# Designing a minibinder for PR-Set7, one substitution at a time

The target is histone-lysine N-methyltransferase PR-Set7 from Holothuria leucospilota.

Target sequence: MLTYFCTHFFLHTGYGVYAQKHYFKQEFLLEYPGQLISEKDGEKREKEYPPDKGSFLYFFKDRGKNYCVDATNSKGAGRMVNDSIRPNAVMKIVILDNIPHLCLFALQHISPGEEIRFDYGVPNLPWRKKVSRLFSESS

Starting minibinder, 72 residues: MKVKVIRKGGLRFLAIETEEGVAVQLNLNDPDIPKARELSDEELVRLFLEAFKKAKNMEEAIELFKKAVMSQ

In silico complex, binder last:
Amino acid sequence: MLTYFCTHFFLHTGYGVYAQKHYFKQEFLLEYPGQLISEKDGEKREKEYPPDKGSFLYFFKDRGKNYCVDATNSKGAGRMVNDSIRPNAVMKIVILDNIPHLCLFALQHISPGEEIRFDYGVPNLPWRKKVSRLFSESS
Amino acid sequence: MKVKVIRKGGLRFLAIETEEGVAVQLNLNDPDIPKARELSDEELVRLFLEAFKKAKNMEEAIELFKKAVMSQ
Repeated sequence: MLTYFCTHFFLHTGYGVYAQKHYFKQEFLLEYPGQLISEKDGEKREKEYPPDKGSFLYFFKDRGKNYCVDATNSKGAGRMVNDSIRPNAVMKIVILDNIPHLCLFALQHISPGEEIRFDYGVPNLPWRKKVSRLFSESS
Repeated sequence: MKVKVIRKGGLRFLAIETEEGVAVQLNLNDPDIPKARELSDEELVRLFLEAFKKAKNMEEAIELFKKAVMSQ
């Protein structure tokens, strides 16, 4: 299974995740916080979660196995990071004690007060199209 | 976790500084919560902290916070 980030929810709430210090290119920012589960269990949870509520499931492959990190019930800031087609952060798999962790790293220098964003890797996200519509109306 | 109100360009934001060293920032000028303008920084911080204790995740905390603001 390709890497997949499933969320219907967080662009509707008017929040973002912002840097509090300078970060250098390739520096660790924060973890995508959640429960590591199998792909099969993640797919089951996705179907069980209410369709009108966000689910925060990140599907990935590591060393030939398919996993999911479920951040749906996490209070960690990493689940709140917004999408961008021009990101300043990238999600990477970091192995700690033979366990895969999803970690965000800086793609470029990030200044205090700058919003952290990564590319969710999902085509046709509604908020990306919304930006295009706004430009059409202004011009 | 540290919660405060900050001001950027004449707008108010709730800044939730987390153990990860970043801040989740919520726009307090959101038209969905017009009553936020009537509340002090301290009242807004208190309402968020109460919501956070009840919530399963940060997104639910923000939703409960918005409801609490509008109930004032």

Nothing here has been tested at the bench: the structures and all effects on binding are a model's predictions.

## The binder's strands and loops

What does Glu17Asp do, shortening a side chain on the binder's second strand that only grazes the target's Gln20? Predicted binding is essentially unchanged, so the starting sequence remains the working design. Asp17 grazes the same residue, while binder Gly21 gains a backbone hydrogen bond to target Tyr23 and binder Val22 meets target Tyr18. Keeping the charge at so marginal a contact probably disturbs little.

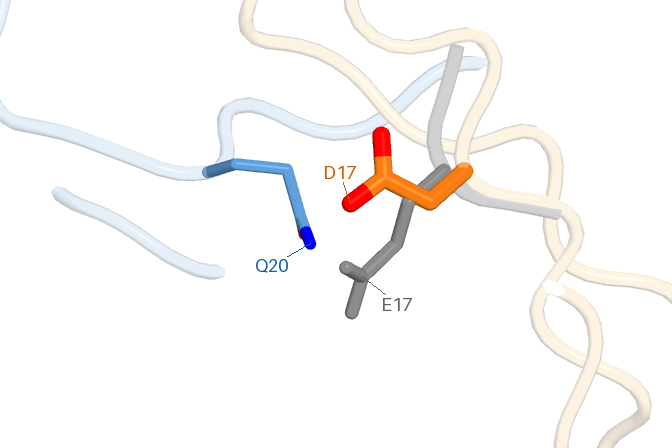
Glu17Asp beside target Gln20, with the old side chain in gray, the new one in orange and the target in blue. The close-ups each come from a single predicted structure, whose polar contacts are dashed; the text goes by what most predictions agree on, which may be fewer bonds.

Leu26, on the binder's third strand, rests against target Tyr15, so how does the more polar Leu26Gln fare? Computed binding goes down sharply, and the model cannot place the variant reliably. A likely reason is that an amide is a poor replacement for hydrocarbon beside the aromatic ring.

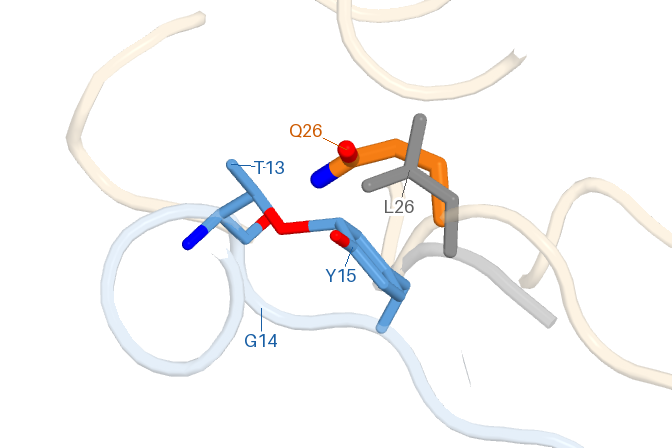
Leu26Gln laid onto the earlier design's pose, with target Thr13, Gly14 and Tyr15.

Does Lys56Gln matter, removing a charge from a binder loop residue that brushes target Asn73, Ser74 and Lys75? The substitution is predicted to be neutral and is not kept. Gln56 skims only Lys75, which suggests that the lysine's light contacts contribute little.

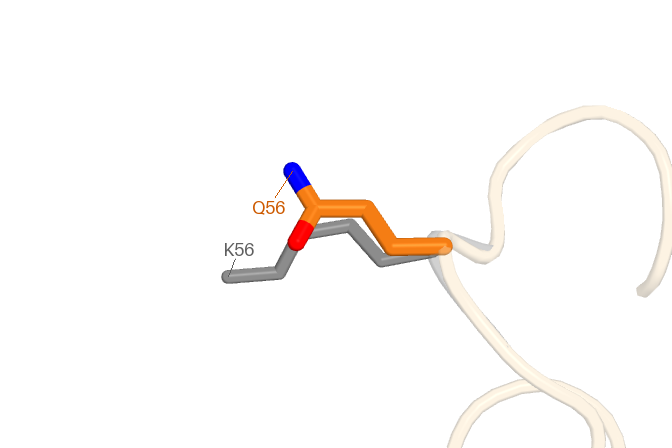
Lys56Gln, with the old binder laid onto the new pose and no target residue near enough to draw.

What about Glu20Tyr, where the binder's loop glutamate leans on target Leu30 and hydrogen-bonds to the backbone of target Ala77? Predicted binding is improved, and this variant becomes the working design. Tyr20 lies against target Lys21, while binder Glu19 takes over the hydrogen bond to Ala77 and nestles against it. Binder Gly21 also gains a backbone hydrogen bond to target Tyr23. The benefit may come from the whole loop resettling as well as from the ring meeting the lysine.

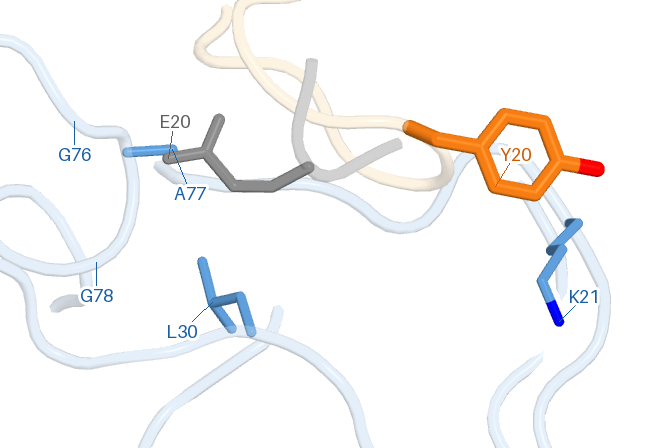
Glu20Tyr with target Lys21, Leu30 and Gly76 through Gly78.

## The helices and the paired strand

On the binder's third helix, Glu59 forms a salt bridge with target Arg79. What happens when Glu59Leu trades that charge for hydrocarbon? Computed binding goes up, and Leu59 joins Tyr20 in the working design. The leucine sits against target Tyr15, Phe56 and Met80, and binder Asn57 exchanges its contact with target Asn73 for one with that phenylalanine. Covering this hydrophobic patch is probably worth more than a salt bridge that must compete with water.

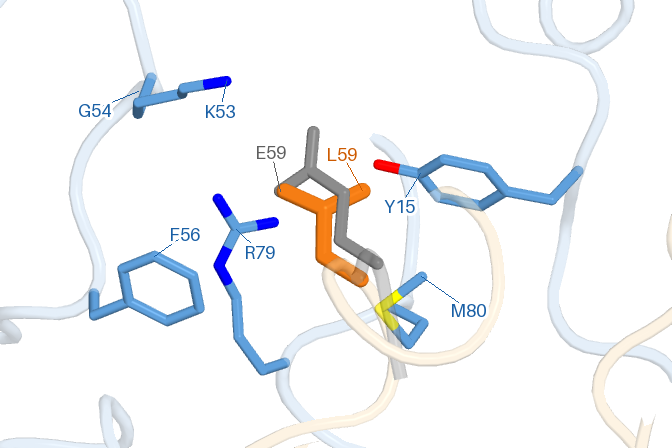
Glu59Leu among target residues including Tyr15, Phe56, Arg79 and Met80.

Binder Ala23 pairs its backbone with target Tyr18 and touches target Gln20, so what does the bulkier Ala23Leu do? By the model, this variant is far less likely to bind. Leu23 keeps both interactions, so the contacts do not explain the drop.

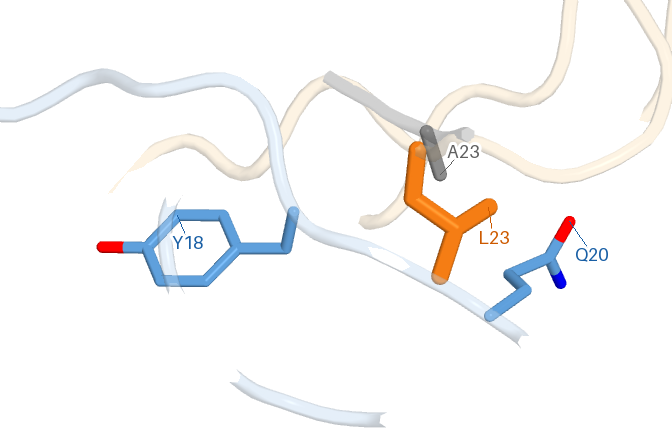
Ala23Leu with target Tyr18 and Gln20.

How does Phe52Arg fare on the binder's second helix, where phenylalanine lies against target Lys75 and hydrogen-bonds to it through the backbone? Predicted binding is greatly reduced. Arg52 finds no lasting partner on the target, binder Glu19 and Val24 stop packing against target Ala77, and binder Val22 leaves target Val17. Replacing a ring with a positive charge beside a lysine plausibly causes repulsion that loosens the wider interface.

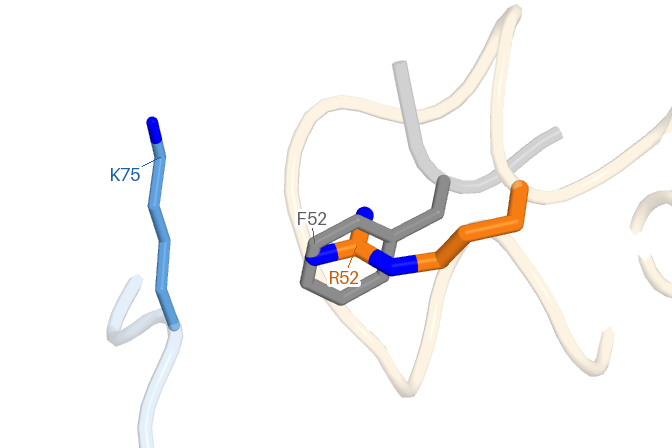
Phe52Arg with target Lys75.

Back on the binder's third strand, what does Ala23Pro do where alanine pairs with target Tyr18 and meets target Gln20? It is predicted to be strongly deleterious, and no dependable bound arrangement emerges. Proline lacks a backbone NH and fits poorly in a paired strand. Given the leucine result, the position may also need a small side chain.

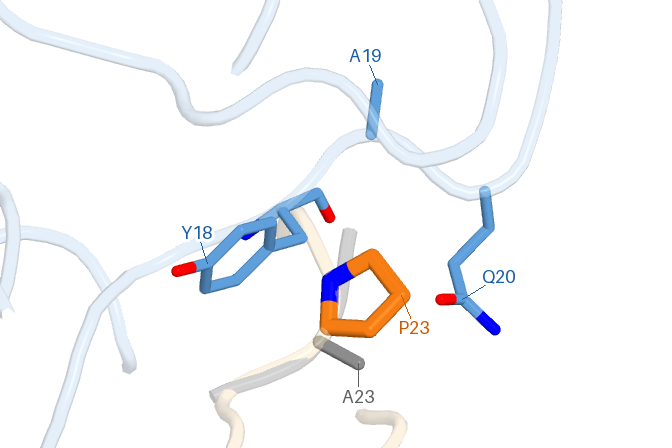
Ala23Pro laid onto the earlier design's pose, with target Tyr18, Ala19 and Gln20.

## Along the target's Thr72 loop and Gly16 strand

In the working design, binder Lys56 lightly brushes target Thr72 through Lys75. What follows from reversing its charge with Lys56Glu? Computed binding falls steeply. Glu56 still skims target Asn73 through Lys75, binder Asn57 shifts from target Phe56 to Asn73, and binder Met58 gains a backbone hydrogen bond with target Ser74. Since glutamine is tolerated, the added negative charge is the likelier cause than the lost positive one, though the contacts do not show why.

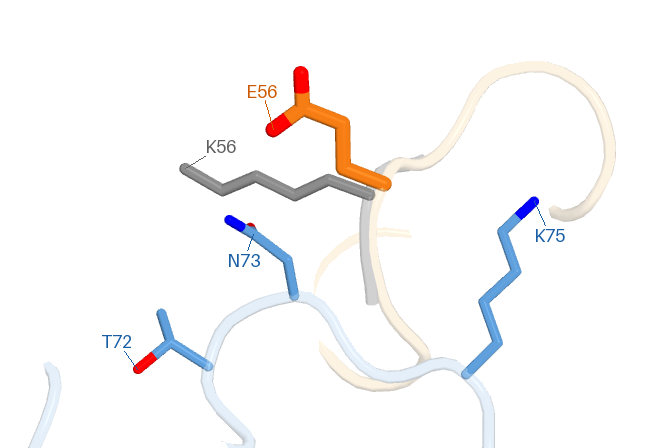
Lys56Glu with target Thr72, Asn73 and Lys75.

Next door, binder Asn57 fits against target Phe56 and Thr72 and hydrogen-bonds to the threonine's backbone. What is the effect of Asn57Arg? The model rates the variant much less likely to bind and cannot settle on a position for it. A long, charged side chain probably cannot reproduce the close fit of the short amide.

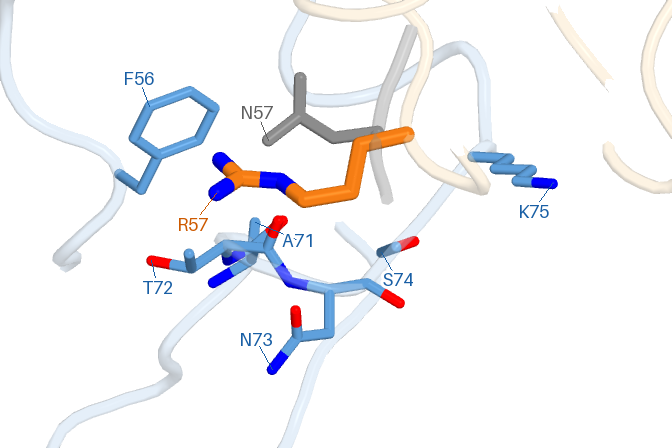
Asn57Arg laid onto the earlier design's pose, with target Phe56 and Ala71 through Lys75.

Binder Leu26 now makes only glancing contact with target Gly14 and Tyr15, so what does Leu26Glu do? Predicted binding is severely reduced, with no reliable placement on the target. Glutamate and glutamine together suggest that this site needs a hydrophobic residue, perhaps to support the binder's own fold as much as to touch the target.

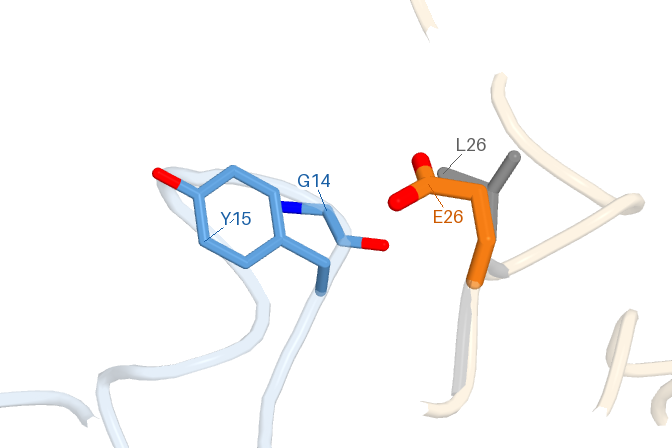
Leu26Glu laid onto the earlier design's pose, with target Gly14 and Tyr15.

And Gln25Glu, at a binder residue that pairs its backbone with target Gly16 and rests on target Tyr18? Computed binding holds about level, and the working design keeps glutamine. Glu25 preserves both interactions, probably because it has nearly the same shape and the hydrogen bond uses only main-chain atoms.

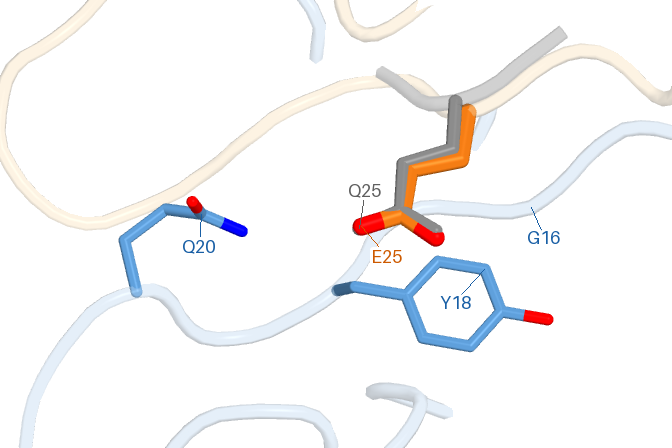
Gln25Glu with target Gly16, Tyr18 and Gln20.

What comes of Lys56Arg, which keeps the binder's positive charge where lysine skirts target Thr72 through Lys75? The substitution is predicted to be neutral, so lysine stays. Arg56 makes a backbone-to-backbone hydrogen bond with target Ser74, with no evident benefit. The position seems to accept positive or uncharged polar side chains more readily than an acid.

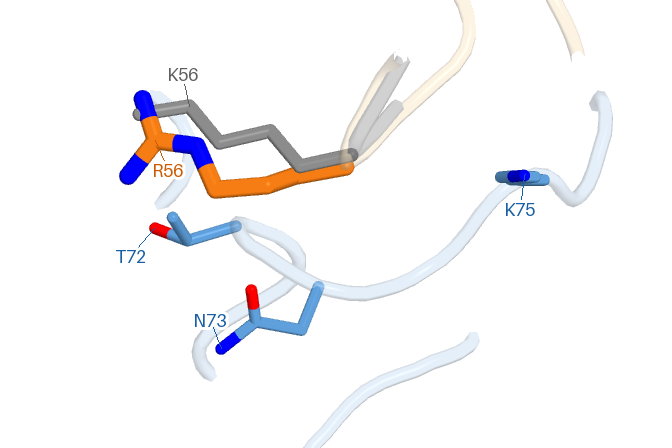
Lys56Arg with target Thr72, Asn73 and Lys75.

How does an aromatic ring do in Asn57Tyr, where the binder's asparagine touches target Phe56 and bonds to the backbone of target Thr72? Computed binding drops a long way, and the model finds no convincing docked arrangement. As with arginine, the side chain may be too large for the space the asparagine occupies.

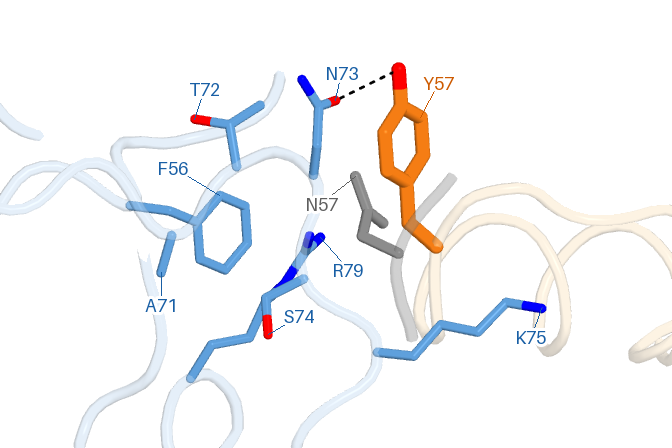
Asn57Tyr laid onto the earlier design's pose, with target Phe56, Ala71 through Lys75, and Arg79.

Binder Asn27 shares a backbone hydrogen bond with target Gly14. Does Asn27His make a difference? It is predicted to be highly deleterious. His27 retains the hydrogen bond and even adds packing against Gly14, so the contacts leave this result unexplained.

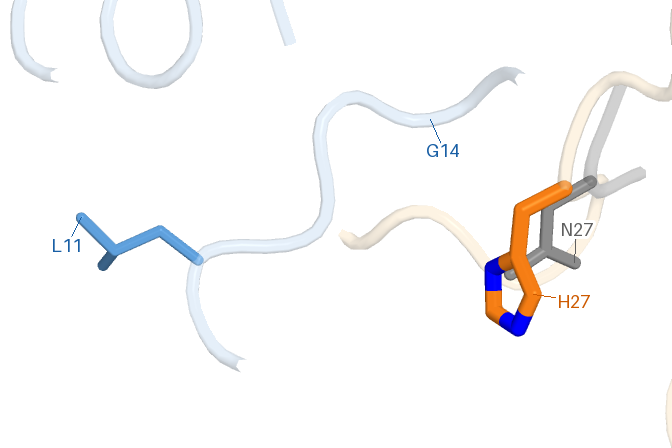
Asn27His with target Leu11 and Gly14.

What about Asn57Phe, which puts a ring with no hydroxyl where the binder's amide meets target Phe56 and Thr72? Predicted binding is much reduced. Phe57 lies against target Asn73 instead, without the hydrogen bond to Thr72, and binder Leu59 picks up a contact with target Arg79. All three replacements point toward a need for asparagine's compact size and hydrogen-bonding geometry.

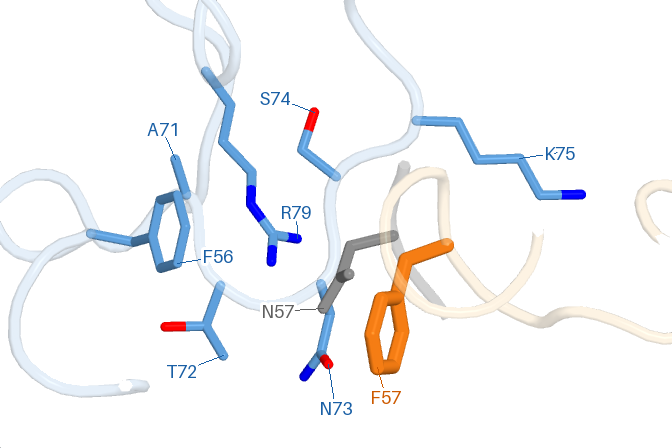
Asn57Phe with target Phe56, Ala71 through Lys75, and Arg79.

On the binder's third helix, Met58 presses against target Met80. How does the similarly sized but polar Met58Gln fare? The variant is far less likely to bind, by the model. Gln58 still reaches Met80, and it also touches target Lys75 and hydrogen-bonds to its backbone, while binder Asn57 moves from target Phe56 to Asn73. The new bond probably fails to repay the cost of stripping water from an amide in a greasy spot.

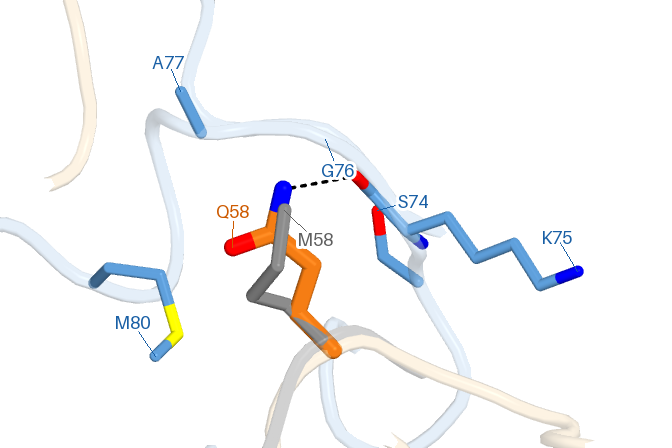
Met58Gln with target Ser74 through Ala77 and Met80.

## The whole interface

The best design overall carries Glu20Tyr and Glu59Leu. Its predicted binding is greatly improved over the start, and the model is confident in its interface.

Final sequence: MKVKVIRKGGLRFLAIETEYGVAVQLNLNDPDIPKARELSDEELVRLFLEAFKKAKNMLEAIELFKKAVMSQ

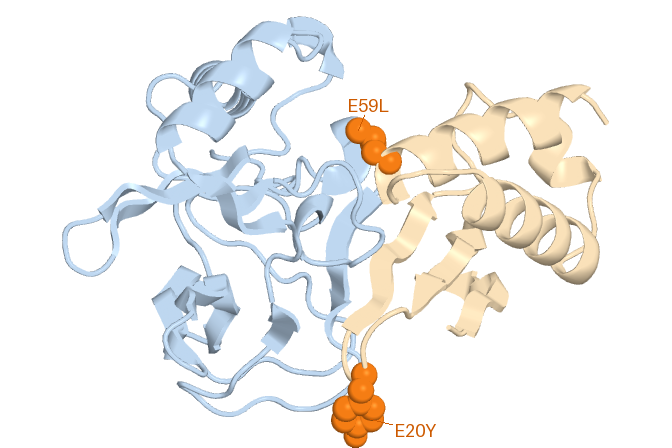
The final complex, with the target in pale blue, the binder in pale orange and the side chains changed by Glu20Tyr and Glu59Leu as orange spheres.

The predictions favor a binder that lays a strand alongside the target's own, with binder Ala23, Gln25 and Asn27 pairing through their backbones with target Tyr18, Gly16 and Gly14. Side chains on that binder strand still matter: the model prefers small alanine at 23, hydrophobic leucine at 26 and asparagine over histidine at 27, while 25 takes glutamine or glutamate.

They also favor hydrophobic cover for target Tyr15, Phe56 and Met80, supplied by binder Met58 and Leu59, with further contacts from the untested binder residues Val24 and Ile62. Around that patch, the preferred binder has a compact Asn57 bonding to the backbone of target Thr72, an aromatic Phe52 against target Lys75, and Tyr20 against target Lys21.

On the binder, the predictions argue against polar residues at 26 and 58, leucine or proline at 23, bulky side chains at 57, arginine at 52 and glutamate at 56. An extra hydrogen bond or contact is not enough to raise computed binding if the side chain suits its surroundings poorly.